# Nanobody variants against a Brevundimonas DUF3606 protein

The target is a DUF3606 domain-containing protein from Brevundimonas.

Target sequence: MNQALWVHTADRIMKRDWCIGTADAGVSPEQLERAWRDGETPEAFVTWFAQKYDLIRFDPNPYRPSKA

Starting nanobody, numbered sequentially along the chain: EVQLVESGGGVVQPGGSLRLSCAASGFTFSRYNMSWVRQAPGKGPEWVSSIIGISGKPLYADSVKGRFTISRDNSKNTLYLQMNSLRPEDTALYYCARDIGGYPYSGEEFLFDHSSQGTLVTVSS

Structure prediction before any mutation:
Amino acid sequence: MNQALWVHTADRIMKRDWCIGTADAGVSPEQLERAWRDGETPEAFVTWFAQKYDLIRFDPNPYRPSKA
Amino acid sequence: EVQLVESGGGVVQPGGSLRLSCAASGFTFSRYNMSWVRQAPGKGPEWVSSIIGISGKPLYADSVKGRFTISRDNSKNTLYLQMNSLRPEDTALYYCARDIGGYPYSGEEFLFDHSSQGTLVTVSS
Repeated sequence: MNQALWVHTADRIMKRDWCIGTADAGVSPEQLERAWRDGETPEAFVTWFAQKYDLIRFDPNPYRPSKA
Repeated sequence: EVQLVESGGGVVQPGGSLRLSCAASGFTFSRYNMSWVRQAPGKGPEWVSSIIGISGKPLYADSVKGRFTISRDNSKNTLYLQMNSLRPEDTALYYCARDIGGYPYSGEEFLFDHSSQGTLVTVSS
């Protein structure tokens, strides 16, 4: 996946699942580039970031099992 | 050119309060997470606090929780640290840093690419 598509995909996933774009959430351009270069998937990166900073998840399926 | 200039350090008695400021220029301040780091004489750097995203979500080291408050004013490109109930062990050089962030494969929680020179905070009677 090329860098531009990767960055766009990460931003789209974050907006979809946490209702905030990567820039507004505090994801730096340098962070996105380094994650892409080292072979992260956009989904893995976004999920990690959102969990680390406790973003409020938009959950279209409220019956999803909680982590415990 | 990224520049970070801190101020507000000084000498204060135990139990006192101090407010540090960090003026930023040369980048879009509101787009970056910012941190305060301190370094006591002869010791390594210790992360103190970070402020995350446009919402300004604060994070604190356990040693300062409940005593220190991080904030930012994006209209003034300025980061703040309000330090209350200061103790002698808070004595250190305090500096602000721009956090460009880690990612899962790096194992890095923070990555500071630019930092200020530091302002000395001395807590003694």

Every structure and every effect on binding described here comes from computation rather than experiment.

## 1. Mutant G101→S

With G101→S, in the binder's CDR3 loop, predicted affinity falls sharply. The glycine makes a backbone hydrogen bond to target R34, whereas the serine mutant cannot be placed reliably on the target. The loop probably needs either the close approach or the unusual backbone angles that glycine allows. The starting design remains the running best.

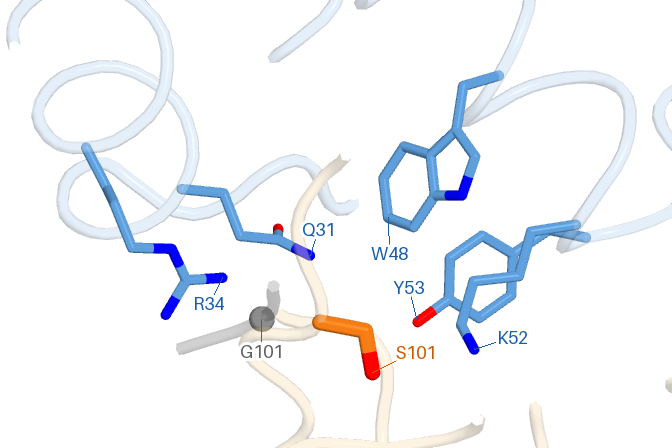
G101→S near target Q31, R34 and W48, with the old side chain gray, the new one orange and target residues blue. These views use one predicted model apiece and draw its polar contacts as dashes; the discussion ignores those that don't recur across predictions.

## 2. Mutant N33→V

The CDR1 replacement N33→V is expected to enhance affinity. The asparagine lies against target G26 and hydrogen-bonds to its backbone. Valine bonds to G26 through its own main chain and rests against target F49 and Y53, an aromatic surface that plausibly prefers a nonpolar neighbour to an amide.

Binder G53 also gains a main-chain hydrogen bond with target A25, while binder I100 loses its backbone bond to target S28. V33 is carried forward in the new running best.

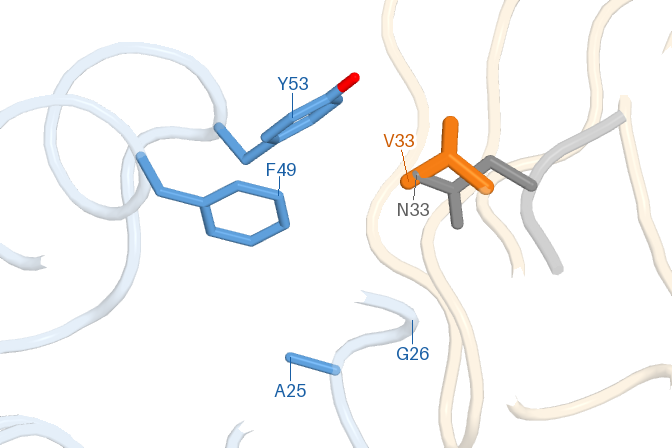
N33→V with target A25, G26, F49 and Y53.

## 3. Mutant I54→N

In CDR2, I54→N leaves computed binding about the same. Either residue sits against target D24 and pairs with it backbone to backbone. Asparagine adds a hydrogen bond to the D24 main chain without evident benefit, which suggests that the backbone pairing matters more than the side chain. I54 stays.

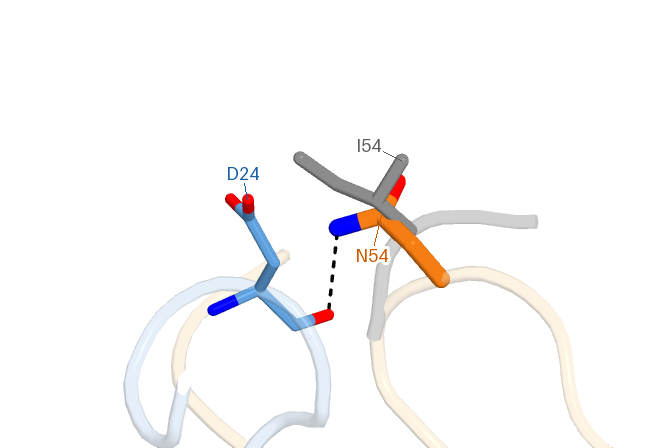
I54→N beside target D24.

## 4. Mutant P104→S

The predicted effect of P104→S in CDR3 is strongly negative. The proline ring nestles against target E40 and W48, but serine finds no lasting contact.

The neighbouring residues rearrange too. Binder G101 switches its backbone bond from target R34 to Q31, binder G102 loses its own bond to Q31, and binder Y103 leaves R34 and picks up W48. Proline, which is retained, probably both supplies a nonpolar surface and holds the loop in shape.

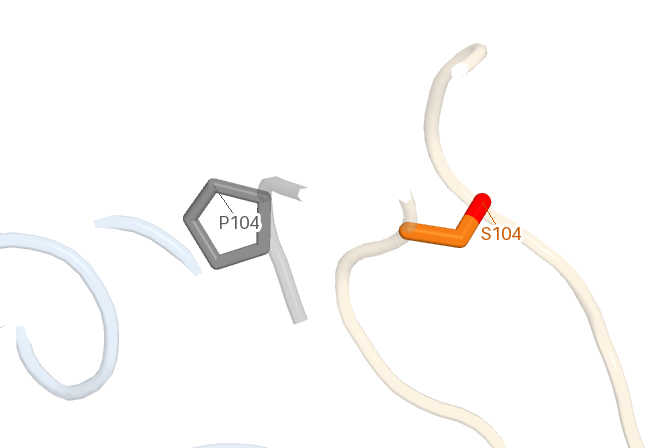
P104→S, with the old binder laid onto the new pose and no target residue close enough to be drawn.

## 5. Mutant E109→W

Further along CDR3, E109→W is predicted to be harmless, though no improvement. The backbone hydrogen bond to target K52 survives, and the indole adds packing against target W48 and K52. Extra contact alone is apparently not enough here, and the running best keeps its glutamate.

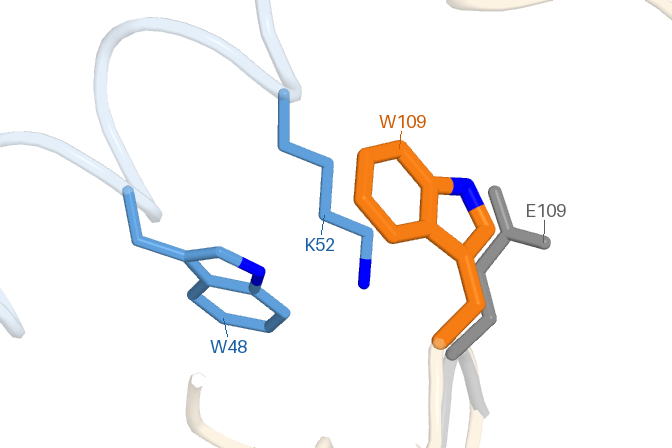
E109→W with target W48 and K52.

## 6. Mutant Y105→F

Predicted affinity hardly moves with the CDR3 replacement Y105→F. Both residues lie over target G39 and E40 and make a backbone hydrogen bond to E40. The tyrosine hydroxyl therefore looks dispensable against this target loop, but the replacement is not adopted.

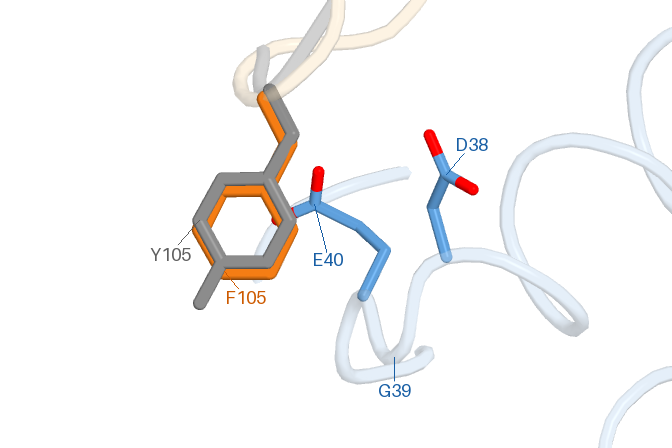
Y105→F alongside target D38, G39 and E40.

## 7. Mutant Y32→R

Computed binding goes down steeply with Y32→R in CDR1. Tyrosine leans on target S28 and E30 and hydrogen-bonds to E30. Arginine trades these contacts for a salt bridge to E30, while binder R98 loses its bridge to the same glutamate.

The new charge seems merely to displace an existing partner at the cost of the ring's packing. Gains elsewhere, including a salt bridge from binder R31 to target D24, do not compensate, and Y32 stays.

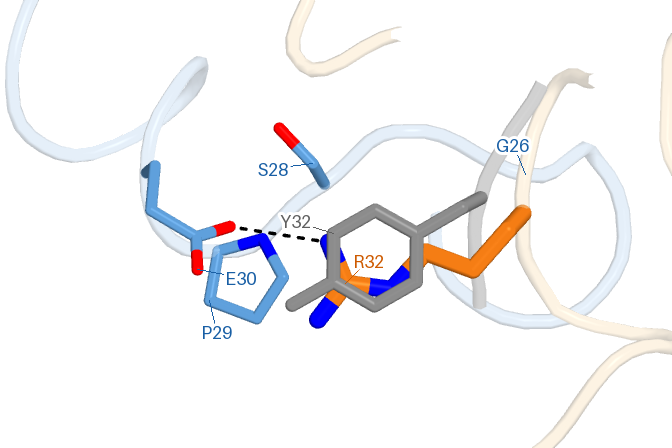
Y32→R near target S28, P29 and E30.

## 8. Mutant S30→Y

The predicted effect of S30→Y, also in CDR1, is neutral. Serine only grazes target A23, D24 and G26, and tyrosine reaches far enough to rest on D24. A ring against an acidic residue at what appears to be the rim of the site probably offers little. The running best is unchanged.

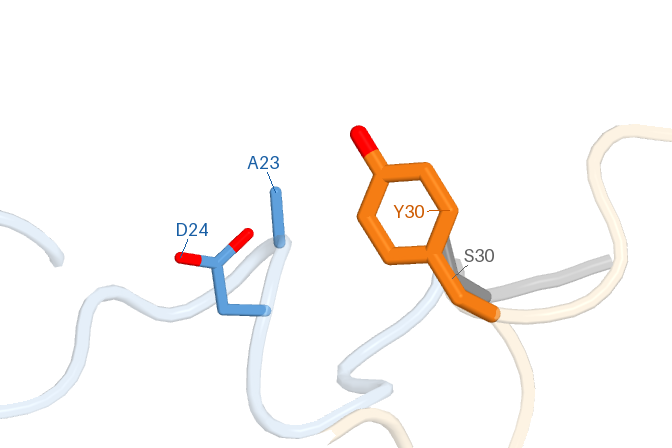
S30→Y beside target A23 and D24.

## 9. Mutant I52→M

With I52→M in CDR2, predicted affinity rises. Isoleucine reaches only target Y53, whereas methionine also meets target A25, F49 and L55. Its longer, unbranched chain appears to follow this hydrophobic patch more closely than isoleucine can. Binder V33 also settles against target G26, and M52 joins it in the running best.

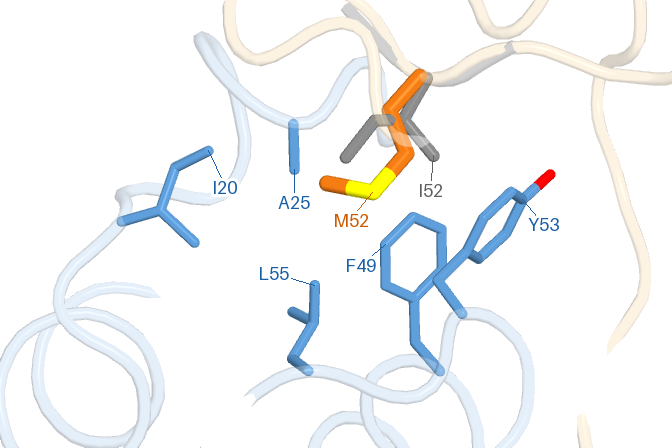
I52→M among target I20, A25, F49, Y53 and L55.

## 10. Mutant G53→P

Next door in CDR2, G53→P is predicted to be very harmful. Glycine makes a main-chain hydrogen bond with target A25. Proline, which has no amide hydrogen to donate, presses against target A25 and G26 without that bond.

CDR1 is affected as well: binder V33 loses its backbone pairing with G26, and binder Y32 lets go of target E30. The rigid ring probably disturbs how both loops sit, and G53 is kept.

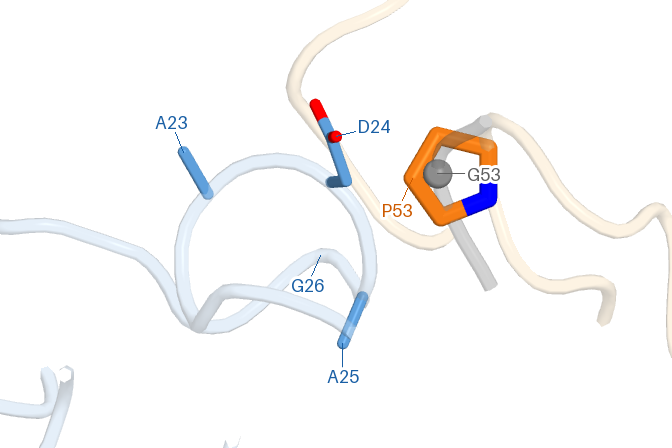
G53→P with target A23, D24, A25 and G26.

## 11. Mutant G101→A

In CDR3, G101→A is expected to reduce affinity greatly. As with serine, a complex in which glycine bonds to target R34 gives way to one with no trustworthy arrangement. Since even a methyl group has this effect, the likely problem is having any side chain here. The glycine remains.

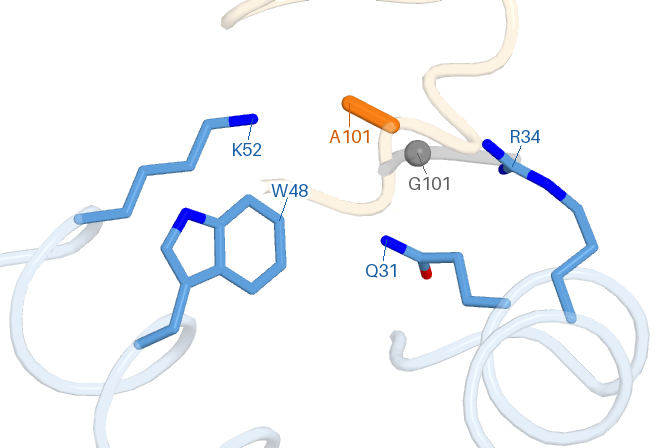
G101→A near target Q31, R34, W48 and K52.

## 12. Mutant S50→T

Computed binding goes down with S50→T, at the base of CDR2. Serine just brushes target Y53, and threonine makes fuller contact with it. The contacts do not explain the loss, although a branched side chain might crowd its neighbours. S50 is retained.

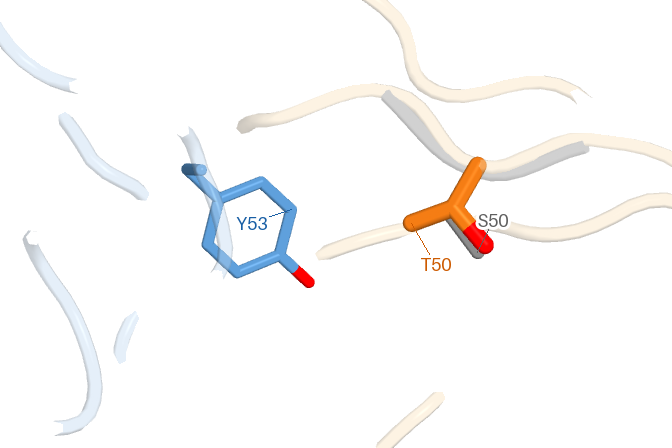
S50→T beside target Y53.

## 13. Mutant V33→I

The CDR1 replacement V33→I has a negative predicted effect. Isoleucine preserves the backbone pairing with target G26 and the packing against target G26, F49 and Y53. Binder Y103 even gains a hydrogen bond to the backbone of target R34.

No lost contact accounts for the result. Perhaps the space fits valine closely and the extra carbon brings strain. The running best keeps V33.

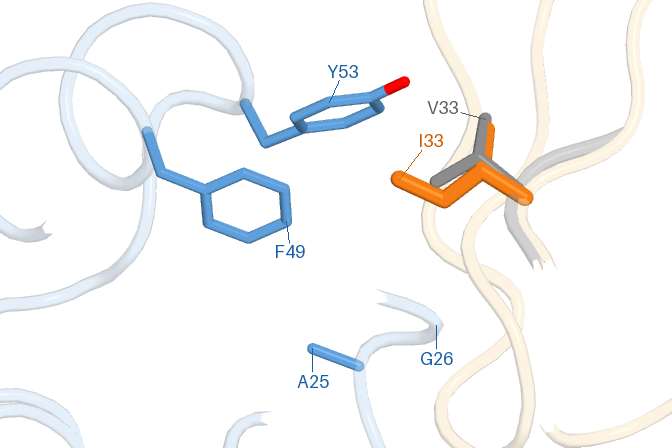
V33→I with target A25, G26, F49 and Y53.

## 14. Mutant F110→N

Late in CDR3, F110→N is predicted to be helpful. Neither residue does more than skim target K52, and the changes appear elsewhere. Binder E109 forms a salt bridge with K52, binder Y103 comes against target E40, and binder K57 hydrogen-bonds to the backbone of target Y53.

The benefit thus looks indirect, as though exchanging a bulky, underused ring for a small polar group lets the loops settle. N110 is carried forward with V33 and M52.

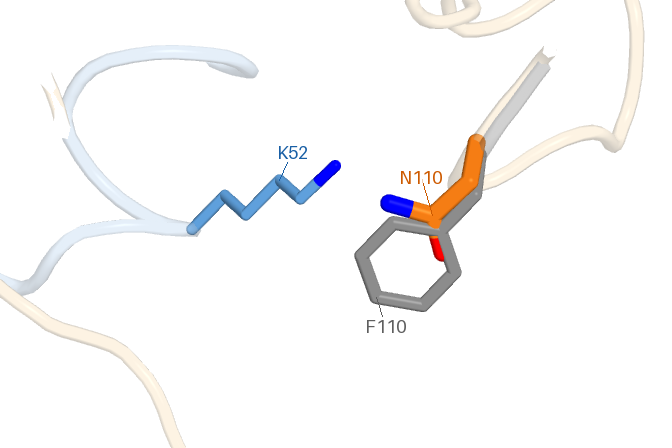
F110→N near target K52.

## 15. Mutant G102→K

Predicted affinity falls a long way with G102→K in CDR3. Glycine makes a backbone hydrogen bond to target Q31, while lysine has only glancing contact with target Q31, R34 and W48. Binder K57 gains a salt bridge to target D54 but loses its packing on target Y53 and its bonds to the Y53 and D54 backbone.

A long, positive side chain is probably hard to accommodate so close to target R34. G102 stays.

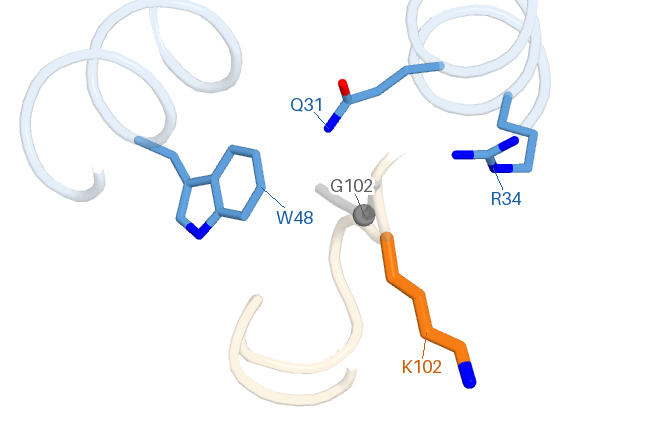
G102→K with target Q31, R34 and W48.

## 16. Mutant S30→Y

On a running best that now carries M52 and N110, S30→Y again leaves predicted affinity essentially level. Tyrosine lies against target D24, where serine makes only faint contact with target A23, D24 and G26. Seeing this in both backgrounds supports the idea that the added packing is worth little, and S30 remains.

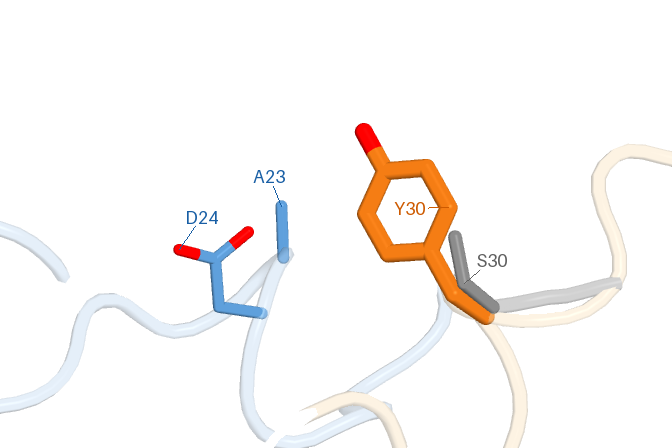
S30→Y beside target A23 and D24.

## 17. Mutant Y103→G

The CDR3 replacement Y103→G is expected to reduce affinity. Tyrosine fits among target R34, A35, D38, E40 and F45 and hydrogen-bonds to D38. Glycine scarcely reaches target E40 and W48, and the salt bridge from binder E109 to target K52 also disappears. Vacating a site that suits both an aromatic ring and its polar tip is the likely cost, so Y103 is kept.

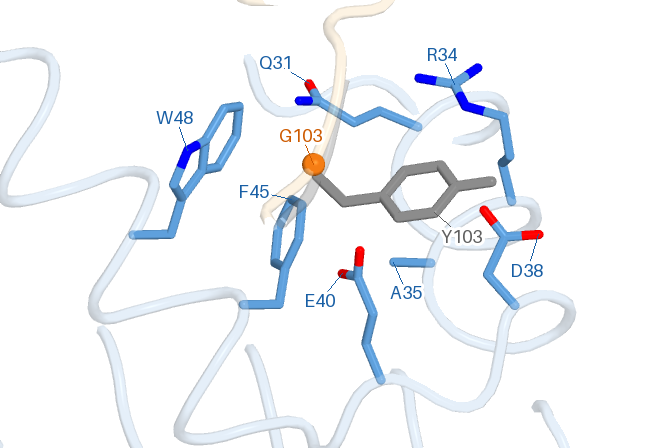
Y103→G among target R34, A35, D38, E40, F45 and W48.

## 18. Mutant L59→H

At the far end of CDR2, L59→H is predicted to be harmful. Both side chains rest against target K52 and Y53, and histidine adds a hydrogen bond to the K52 backbone. Binder K57 gains contact with target L55, but binder E109 loses its salt bridge to K52. That loss, or the greater polarity beside target Y53, may outweigh the new bond. L59 stays.

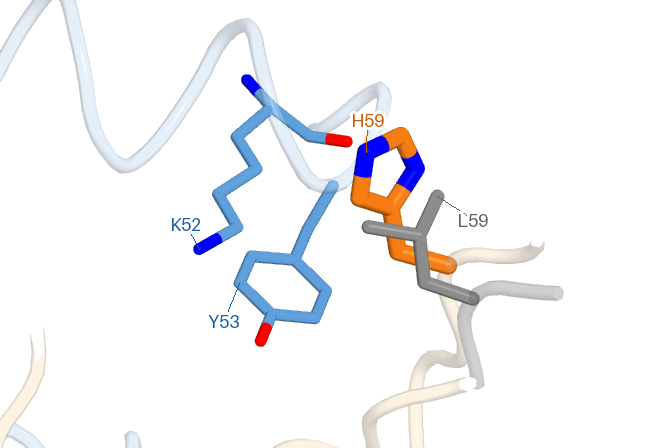
L59→H with target K52 and Y53.

## 19. Mutant I100→E

Computed binding goes down drastically with I100→E, near the start of CDR3. Isoleucine lies against target E30 and R34 and makes a backbone hydrogen bond to R34. The glutamate mutant yields no dependable model of the complex, so its contacts cannot be read. Lost nonpolar packing and repulsion from target E30 are plausible causes, and I100 is retained.

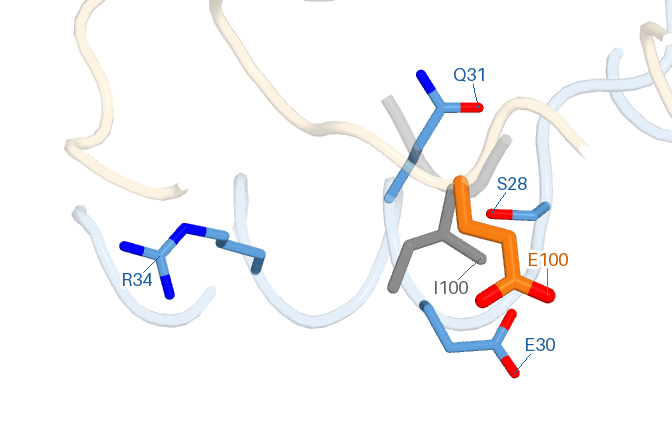
I100→E near target S28, E30, Q31 and R34.

## The overall best design

The best design combines N33→V, I52→M and F110→N, and its predicted binding is far better than that of the starting nanobody.

Final sequence: EVQLVESGGGVVQPGGSLRLSCAASGFTFSRYVMSWVRQAPGKGPEWVSSIMGISGKPLYADSVKGRFTISRDNSKNTLYLQMNSLRPEDTALYYCARDIGGYPYSGEENLFDHSSQGTLVTVSS

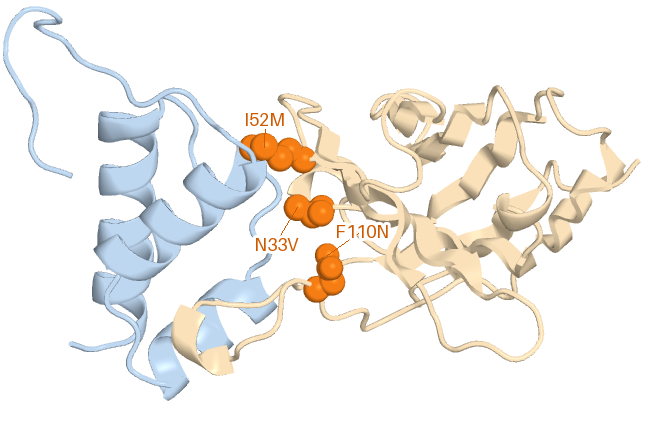
The whole final complex, with the target pale blue, the binder pale orange and the side chains that differ from the start as orange spheres.

## What this target wants from a binder

The predictions favor well-fitted nonpolar side chains against the target's patch around F49 and Y53. On the binder, that means a compact valine at 33, a flexible methionine at 52 and leucine at 59. Fit seems to matter more than bulk, since an extra carbon at V33 or S50 lowers predicted affinity.

They also favor close backbone contact. Binder V33, G53 and I54 pair with the main chain of target D24 to G26, while binder I100, G101 and G102 make backbone bonds to target Q31 and R34. Every replacement tried at binder glycines 53, 101 and 102 carries a large predicted penalty.

Around the target helix bearing E30 and R34, the preferred binder keeps Y32 and R98 engaged with E30, a hydrophobic residue at 100 and a tyrosine at 103 reaching target D38. Binder P104 continues the surface onto target E40 and W48. At binder position 110, asparagine is favored over phenylalanine, possibly because it helps E109 pair with target K52.

Binder positions 30, 54, 105 and 109 tolerate the replacements tried, without predicted gain. The predictions argue against adding side chains to the interface glycines, stripping the rings from Y103 or P104, or exchanging the packing of Y32 or I100 for a charge.